# Pairing a small binder with an alpha/beta hydrolase, one mutation at a time

The target is an alpha/beta hydrolase family protein from Alphaproteobacteria, and the sequence used may be one domain of it.

Target sequence: FKAAATQKPVINWTSEVLTTDGYNFMAAYWFGKMPWEDPQGYWARSPLSLVGNVKTPTLVVVGEDDHRTPPSEAEQYYDALALRGVPTALIRVPGASHHGLAERPSQSAAKARAILAWFDRFK

Starting binder, a 69-residue minibinder: QSILYIKQNNVKTGETYLYKIILDDKSVIVKNLKTGKIALFKSLDKLDEVFDDIFDPKTLERIFNIIEQ

A model of the two together, with the target as the first chain:
């Protein structure tokens, strides 16, 4: 397979911790420090720090009501890859929360078909 | 009824494609959000074809322009 798909991504840990409804959990247990106390540690763990190496066509999927991994994470990844000239698509699902991204059958079916079509395009 | 919004880059031109997908039990509607043009696919079984066209947007844009929709 010559393509990638990611759903509900975390891309930039500094923005994630400061925008997620789970910030206490992430800052306290995963990092042990706030983003301004260890900016290098947050950056080094962020997928965005490695975006310069990504050449793989990438599909990104996110629920518009996702407050755990907010849509701004998906938008950052899309824009970073698009600015680098990587084939990229972003699907936003209205009414979908973090856990509810596949809750509605028609949305779940559409998401599954989009992922298959993406991989089919680049195989 | 379900809705999806899709954004996709054109790597050759730098253009961004913006689509709204409206799904119900009987049909799929694809709306180009920049032009307002609409394509109707009369069966939900056509979802594979819809997304194949969306991710080959040159083909989808020809459909908007050739077929009355």
């Amino acid at each position: 397979f010559k393509a990638a798909a990611t759903q509900k991504p975390v891309i930039n840990w500094t923005s994630e911790v400061l925008t997620t409804d789970g910030y206490n959990f992430m800052a306290a247990y995963w990092f042990g420090k706030m983003p301004w106390e260890d900016p290098q540690g947050y950056w080094a763990r962020s997928p965005l720090s490695l975006v310069g190496n990504v050449k793989t066509p990438t599909l990104v999927v996110v629920g518009e009501d996702d407050h755990r991994t907010p849509p701004s994470e998906a938008e950052q990844y899309y824009d970073a890859l698009a600015l680098r000239g990587v084939p990229t698509a972003l699907i936003r699902v209205p009414g979908a929360s973090h856990h509810g991204l596949a809750e509605r059958p028609s949305q779940s079916a559409a998401k599954a078909r989009a992922i298959l079509a993406w991989f089919d395009r680049f195989k | 009824q379900s809705i999806l919004y899709i954004k996709q880059n054109n790597v050759k031109t730098g253009e961004t494609y913006l689509y709204k997908i409206i799904l119900d039990d009987k049909s799929v509607i694809v709306k180009n959000l920049k032009t307002g043009k609409i394509a109707l696919f009369k069966s939900l079984d056509k979802l594979d074809e819809v997304f194949d066209d969306i991710f080959d947007p040159k083909t989808l844009e020809r459909i908007f322009n050739i077929i009355e929709q």

Every structure and every binding effect described below was computed, not measured in a laboratory.

1. The first variant carried D56L, in the loop that follows the binder's first helix. Its predicted binding was essentially unchanged, so the starting design stayed the current lead. In the start, D56 made only slight contact with the target's R121, and L56 made no lasting contact at all. Leucine gives up the negative charge that could suit a positive arginine, but there was little interaction to lose, which probably explains the flat result. Small shifts elsewhere, such as the binder's P57 moving against R121, did not change the ranking.

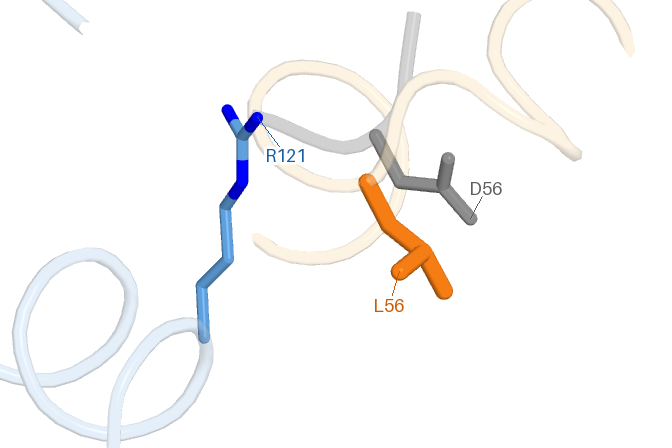
D56L, with the old side chain in gray, the new one in orange and the target's R121 in blue. Each close-up shows one of several predicted models, with close polar atoms joined by dashes; the description keeps to bonds found in a majority of the models.

2. Next came a double mutation, V11N with F55E. It scored far below the current lead in the calculation, and the start was kept. V11 sits in a loop, where it rested against the target's P87. F55, on the first helix, nestled among the target's L59, A89, A114, A117 and W118, while its backbone hydrogen-bonded to R121. The calculation found no trustworthy placement for the variant, so there are no new contacts to read. A charged glutamate is a poor match for such a largely nonpolar pocket, which may account for much of the drop, though this pair alone cannot separate the two mutations.

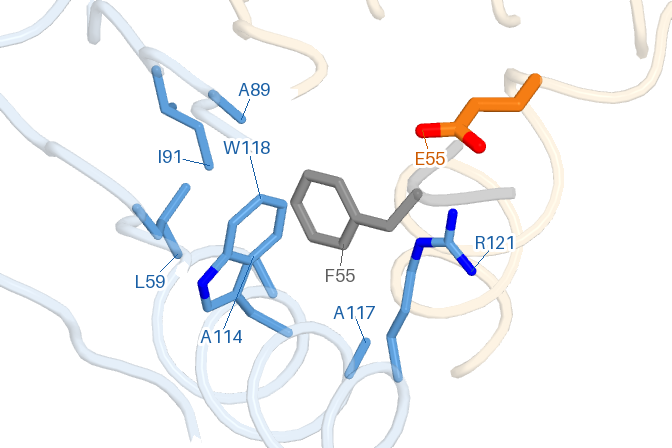
F55E laid onto the earlier design's pose, with the target's L59, A89, A114, A117, W118 and R121 among the residues drawn.

3. D52R reversed a charge on the first helix. This variant ranked better than the start and became the new current lead, so R52 was carried forward. D52 had sat near the target's D120, an unfavorable pairing of two negative charges. R52 touched the target only lightly, at A117. The likeliest reason for the predicted gain is therefore the removal of that repulsion, not a strong new contact.

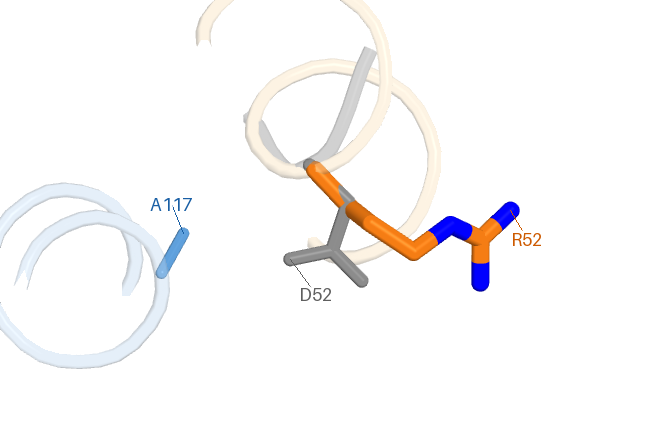
D52R, shown with the target's A117.

4. With R52 in place, D56N was tried in the loop after the helix. The variant ranked about level with the current lead, which did not change. D56 now lay against the target's R121, and N56 kept only a faint contact there. Asparagine is close in size to aspartate but has no charge. The calculation seems to have placed little value on that charge, in line with the earlier result for leucine at this position.

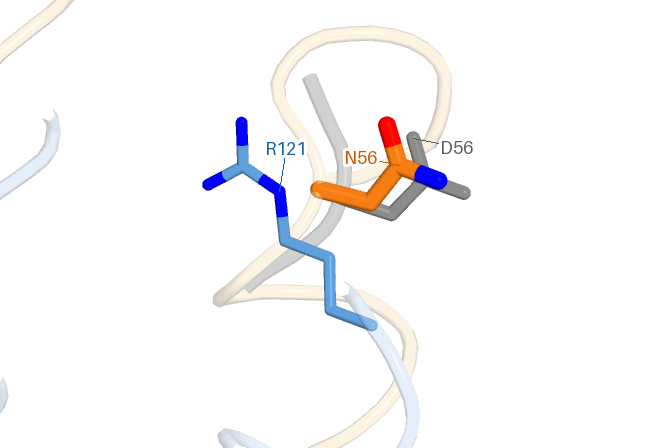
D56N, shown with the target's R121.

5. L23T changed a residue on the binder's second strand. Predicted binding was again much the same, and the current lead kept L23. That leucine had rested on the target's S106, and the shorter, more polar T23 made no lasting contact. Nearby, the binder's S2 exchanged its hydrogen bond to S106 for one to that residue's backbone and lost its contact with Q107, while the binder's L4 gained contact with A110. These small gains and losses may have balanced out.

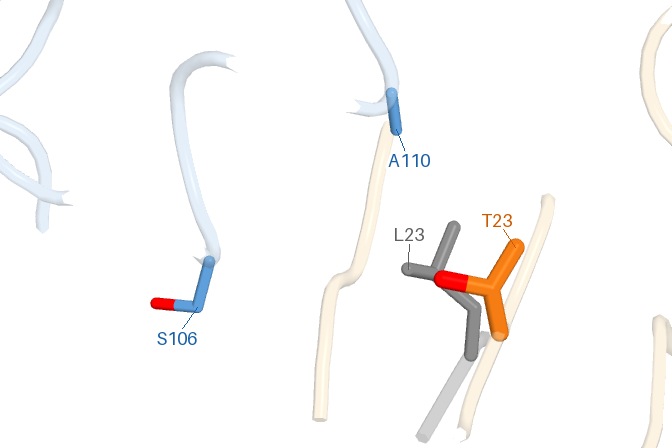
L23T, shown with the target's S106 and A110.

6. D48R reversed another charge on the first helix, one turn before position 52. This time the variant was a far poorer predicted binder, and D48 was retained. D48 had formed a salt bridge with the target's R113 and lain against it. The variant had no reliable modelled pose, so its new contacts are unknown. Still, arginine in place of aspartate would swap an attraction for a repulsion between positive charges, a plausible reason for the large loss.

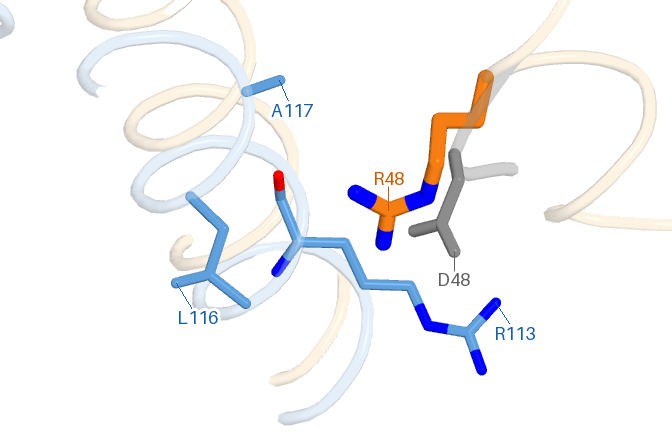
D48R laid onto the earlier design's pose, with the target's R113, L116 and A117.

7. L47I and Q69N were made together, the first on the helix and the second at the binder's very end. The pair scored about even with the current lead, which carried on unaltered. L47 had touched the target's A110 and R113, whereas I47 held on to A110 only. Residue 69 had no lasting target contact before or after. Leucine and isoleucine are similarly sized and equally nonpolar, so a small effect at position 47 is unsurprising.

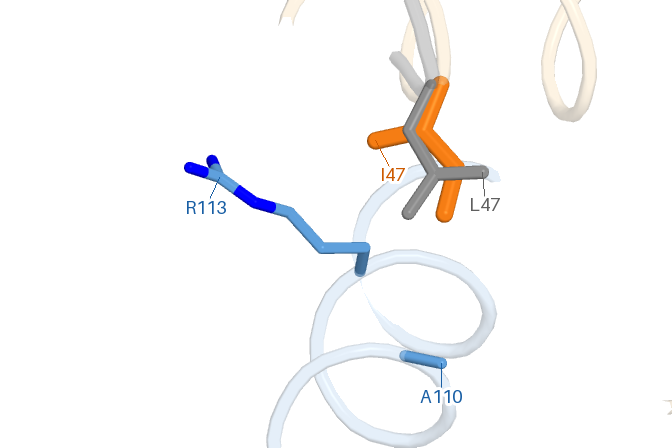
L47I, shown with the target's A110 and R113.

8. L4K placed a charged residue in the middle of the first strand. The calculation strongly disfavored it, and L4 stayed. The leucine had been set against the target's I91 and V93, both nonpolar. No dependable pose emerged for the variant, so what K4 would touch cannot be said. The probable problem is that lysine's positive charge gains nothing from these greasy neighbors and is costly to bury among them.

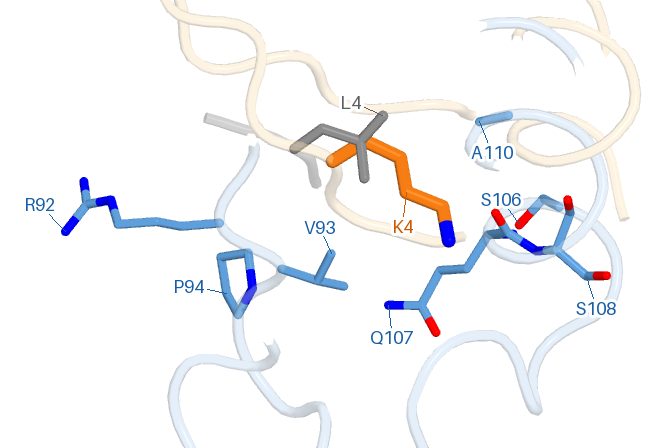
L4K laid onto the earlier design's pose, with the target's V93, P94, Q107 and A110 among the residues drawn.

9. L47I returned, now alongside F55N. This variant ranked far worse than the current lead, and neither mutation was kept. I47 held the same contacts as L47, with A110 and R113. At position 55, asparagine still met the target's W118, and its backbone still bonded to R121, but the contacts with A89, A114 and A117 were gone. Since L47I had been nearly neutral when paired with Q69N, F55N is the likelier source of the loss. Asparagine is smaller and more polar than phenylalanine, so it fills a nonpolar pocket less well.

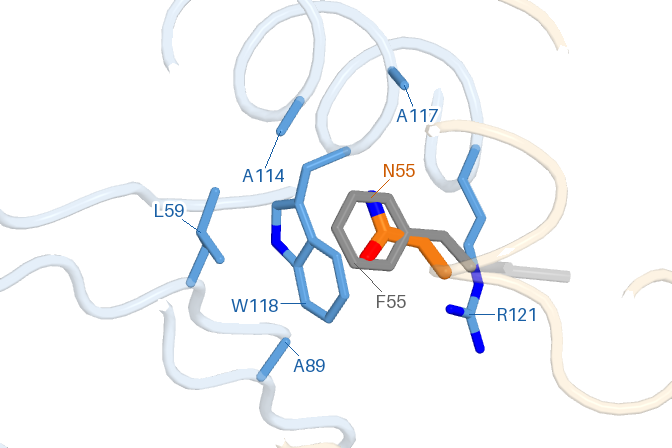
F55N, shown with the target's L59, A89, A114, A117, W118 and R121.

10. F55Y, combined with P57L in the neighboring loop, kept an aromatic ring at position 55. Predicted binding was about unchanged, so the current lead held its place with F55 and P57. Y55 stayed against A117 and W118, added contact with R121, and used its side chain to hydrogen-bond to the backbone of A114. It lost touch with A89. P57 had only brushed R121, and L57 had no lasting contact. The retained ring may explain why this swap was tolerated, although the two mutations were not tested apart.

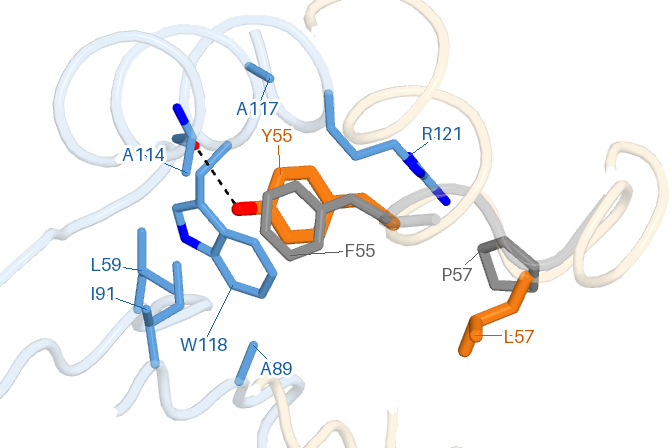
F55Y and P57L, with the target's A89, A114, A117, W118 and R121 among the residues drawn.

11. I6F enlarged a side chain on the first strand. The variant ranked worse than the current lead, and I6 remained. The isoleucine had met the target's I91, while F6 turned up against A89 instead. The binder's N9, further along the strand, lost its contact with T88. Both residues are nonpolar, so size is the more likely issue: the larger ring may not fit where isoleucine did.

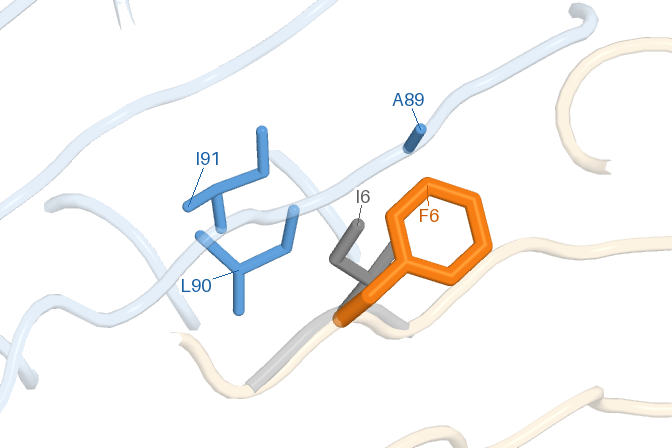
I6F, shown with the target's A89, L90 and I91.

12. I66F made a similar swap near the binder's far end. It was a much poorer predicted binder, and I66 was kept. The isoleucine had no lasting contact with the target, and the variant had no pose firm enough to interpret. The contacts therefore do not explain this large drop. One possibility is that the bulkier ring disturbs the binder's own packing, but nothing here tests that.

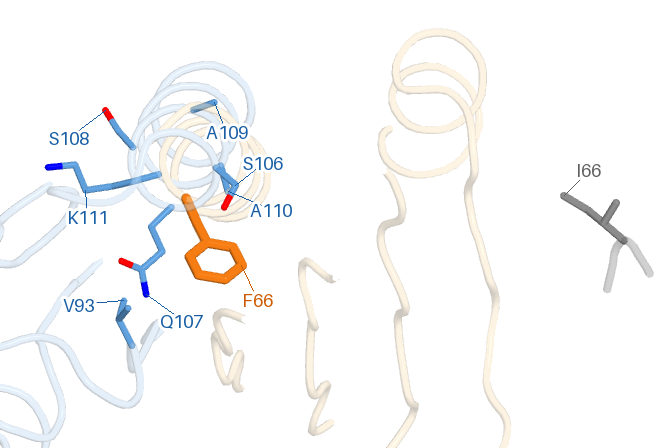
I66F laid onto the earlier design's pose, with the target's V93, S106, Q107 and A110 among the residues drawn.

13. L44A and F55P both fell on the first helix. Together they scored far below the current lead, which went forward without them. L44 had no lasting target contact, and A44 made only a light one with R113. P55 lost every contact that F55 had made, including the backbone hydrogen bond to R121. New contacts from L4, F51 and R52 did not compensate. Losing the aromatic side chain probably mattered, but the pair leaves L44A's share unknown.

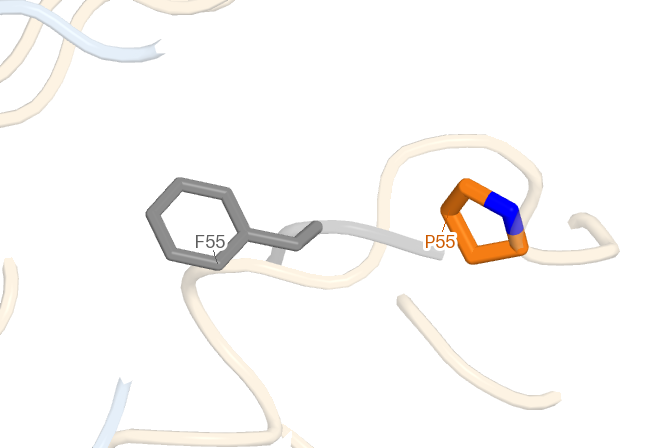
F55P, with the old binder laid onto the new pose and no target residue close enough to draw.

14. Q8I, on the first strand, was joined by D56N in the loop after the helix. The variant scored above the current lead and replaced it, so I8 and N56 joined R52. Q8 had rested on the target's A89, while I8 only grazed Y78, T88 and A89. N56 stayed against R121. Elsewhere, L4 picked up contacts with Q107 and A110, and the backbone of I3 bonded to Q107. D56N alone had been neutral in this same background, which points to Q8I, or to the two acting together. The light contacts of I8 do not clearly explain the gain.

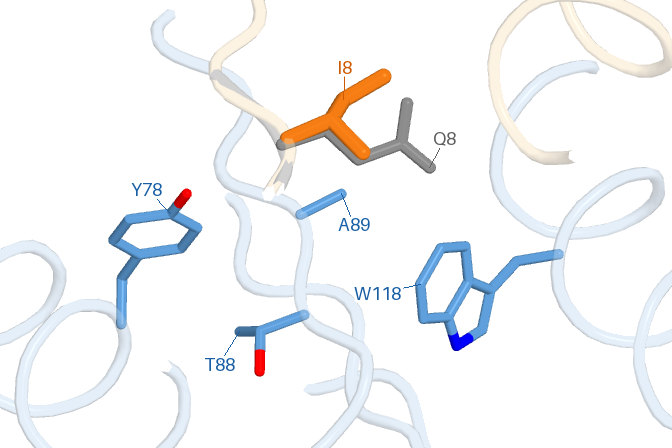
Q8I, shown with the target's Y78, T88, A89 and W118.

15. I3Q and V11T made two nonpolar positions more polar, one at the start of the first strand and one in the loop beyond it. The result was roughly equal to the current lead, which was left as it stood. Q3 lost I3's contact with the target's P94 but kept the backbone hydrogen bond to Q107. T11 still met G85 and P87, though not V86. Much of the original contact survived, which may be why the calculation was indifferent.

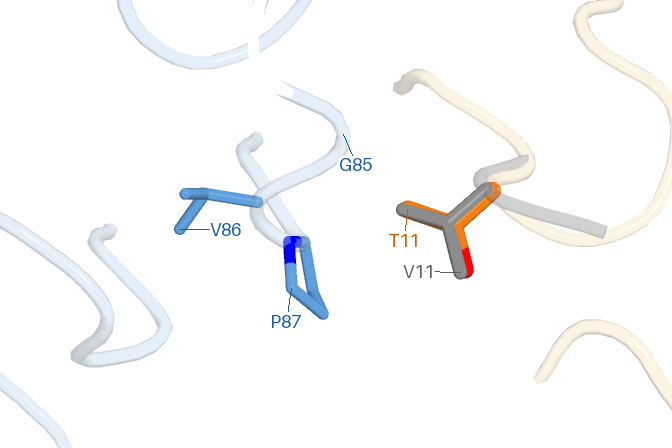
V11T, shown with the target's G85, V86 and P87.

16. K7E reversed a charge on the first strand, and V11K added one in the loop. The variant ranked worse than the current lead, so K7 and V11 were retained. K7 had lain against the target's Y78 and L90. E7 kept Y78, gained a hydrogen bond to it and formed a salt bridge with R92, but it also came near the negative D79. The strand's backbone pairing with L90 survived. K11 kept G85 and P87 and lost V86. Repulsion from D79 may have outweighed the new attraction, though V11K could also have contributed.

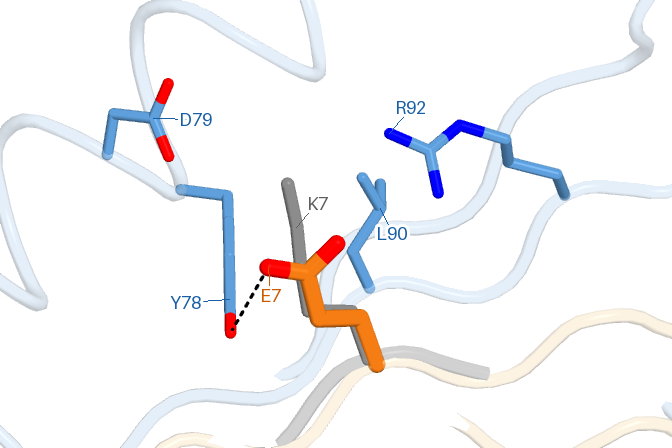
K7E, shown with the target's Y78, D79, L90 and R92.

The best design overall is therefore the start plus Q8I, D52R and D56N. It ranked better than the starting design, and its modelled interface is confident.

Final binder: QSILYIKINNVKTGETYLYKIILDDKSVIVKNLKTGKIALFKSLDKLDEVFRDIFNPKTLERIFNIIEQ

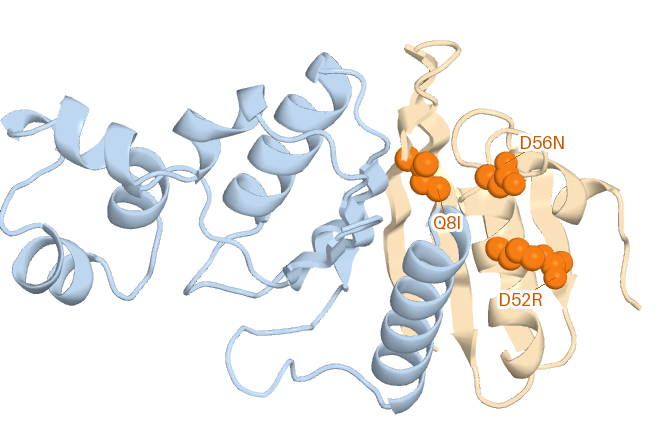
The whole final complex, with the target in pale blue, the binder in pale orange and the side chains that differ from the start as orange spheres.

What does this target want from a binder? The predictions favor a nonpolar first strand running beside the target's own strand, and a helix that matches both its greasy pocket and its charges. On the strand, position 4 calls for a nonpolar side chain such as leucine against I91 and V93, and lysine there was heavily penalized. Position 6 favors isoleucine over the larger phenylalanine. Isoleucine at position 8 looks helpful, although it was only tried with N56. Lysine at position 7 seems safer than glutamate, with the caveat that glutamate came paired with V11K.

On the helix, position 55 is the clearest anchor. It wants an aromatic ring facing A114, A117 and W118: tyrosine held level, while glutamate, asparagine and proline all came with large predicted losses, each alongside a second mutation. Position 48 wants a negative charge facing the target's R113, and D45 makes a salt bridge with the same arginine in the final model. Position 52 does better with arginine than with an aspartate close to D120.

Other positions look more forgiving. Changes at 23 and 56 had little predicted effect alone, as did those at 3 and 47 within neutral pairs. Position 11 accepted threonine in such a pair, but its asparagine and lysine versions came in losing pairs and remain unresolved. The things to avoid are charge in the nonpolar patches, like charges facing each other, and oversized side chains at position 6. Position 66 adds a further caution: a residue without lasting target contact can still matter a great deal to the prediction.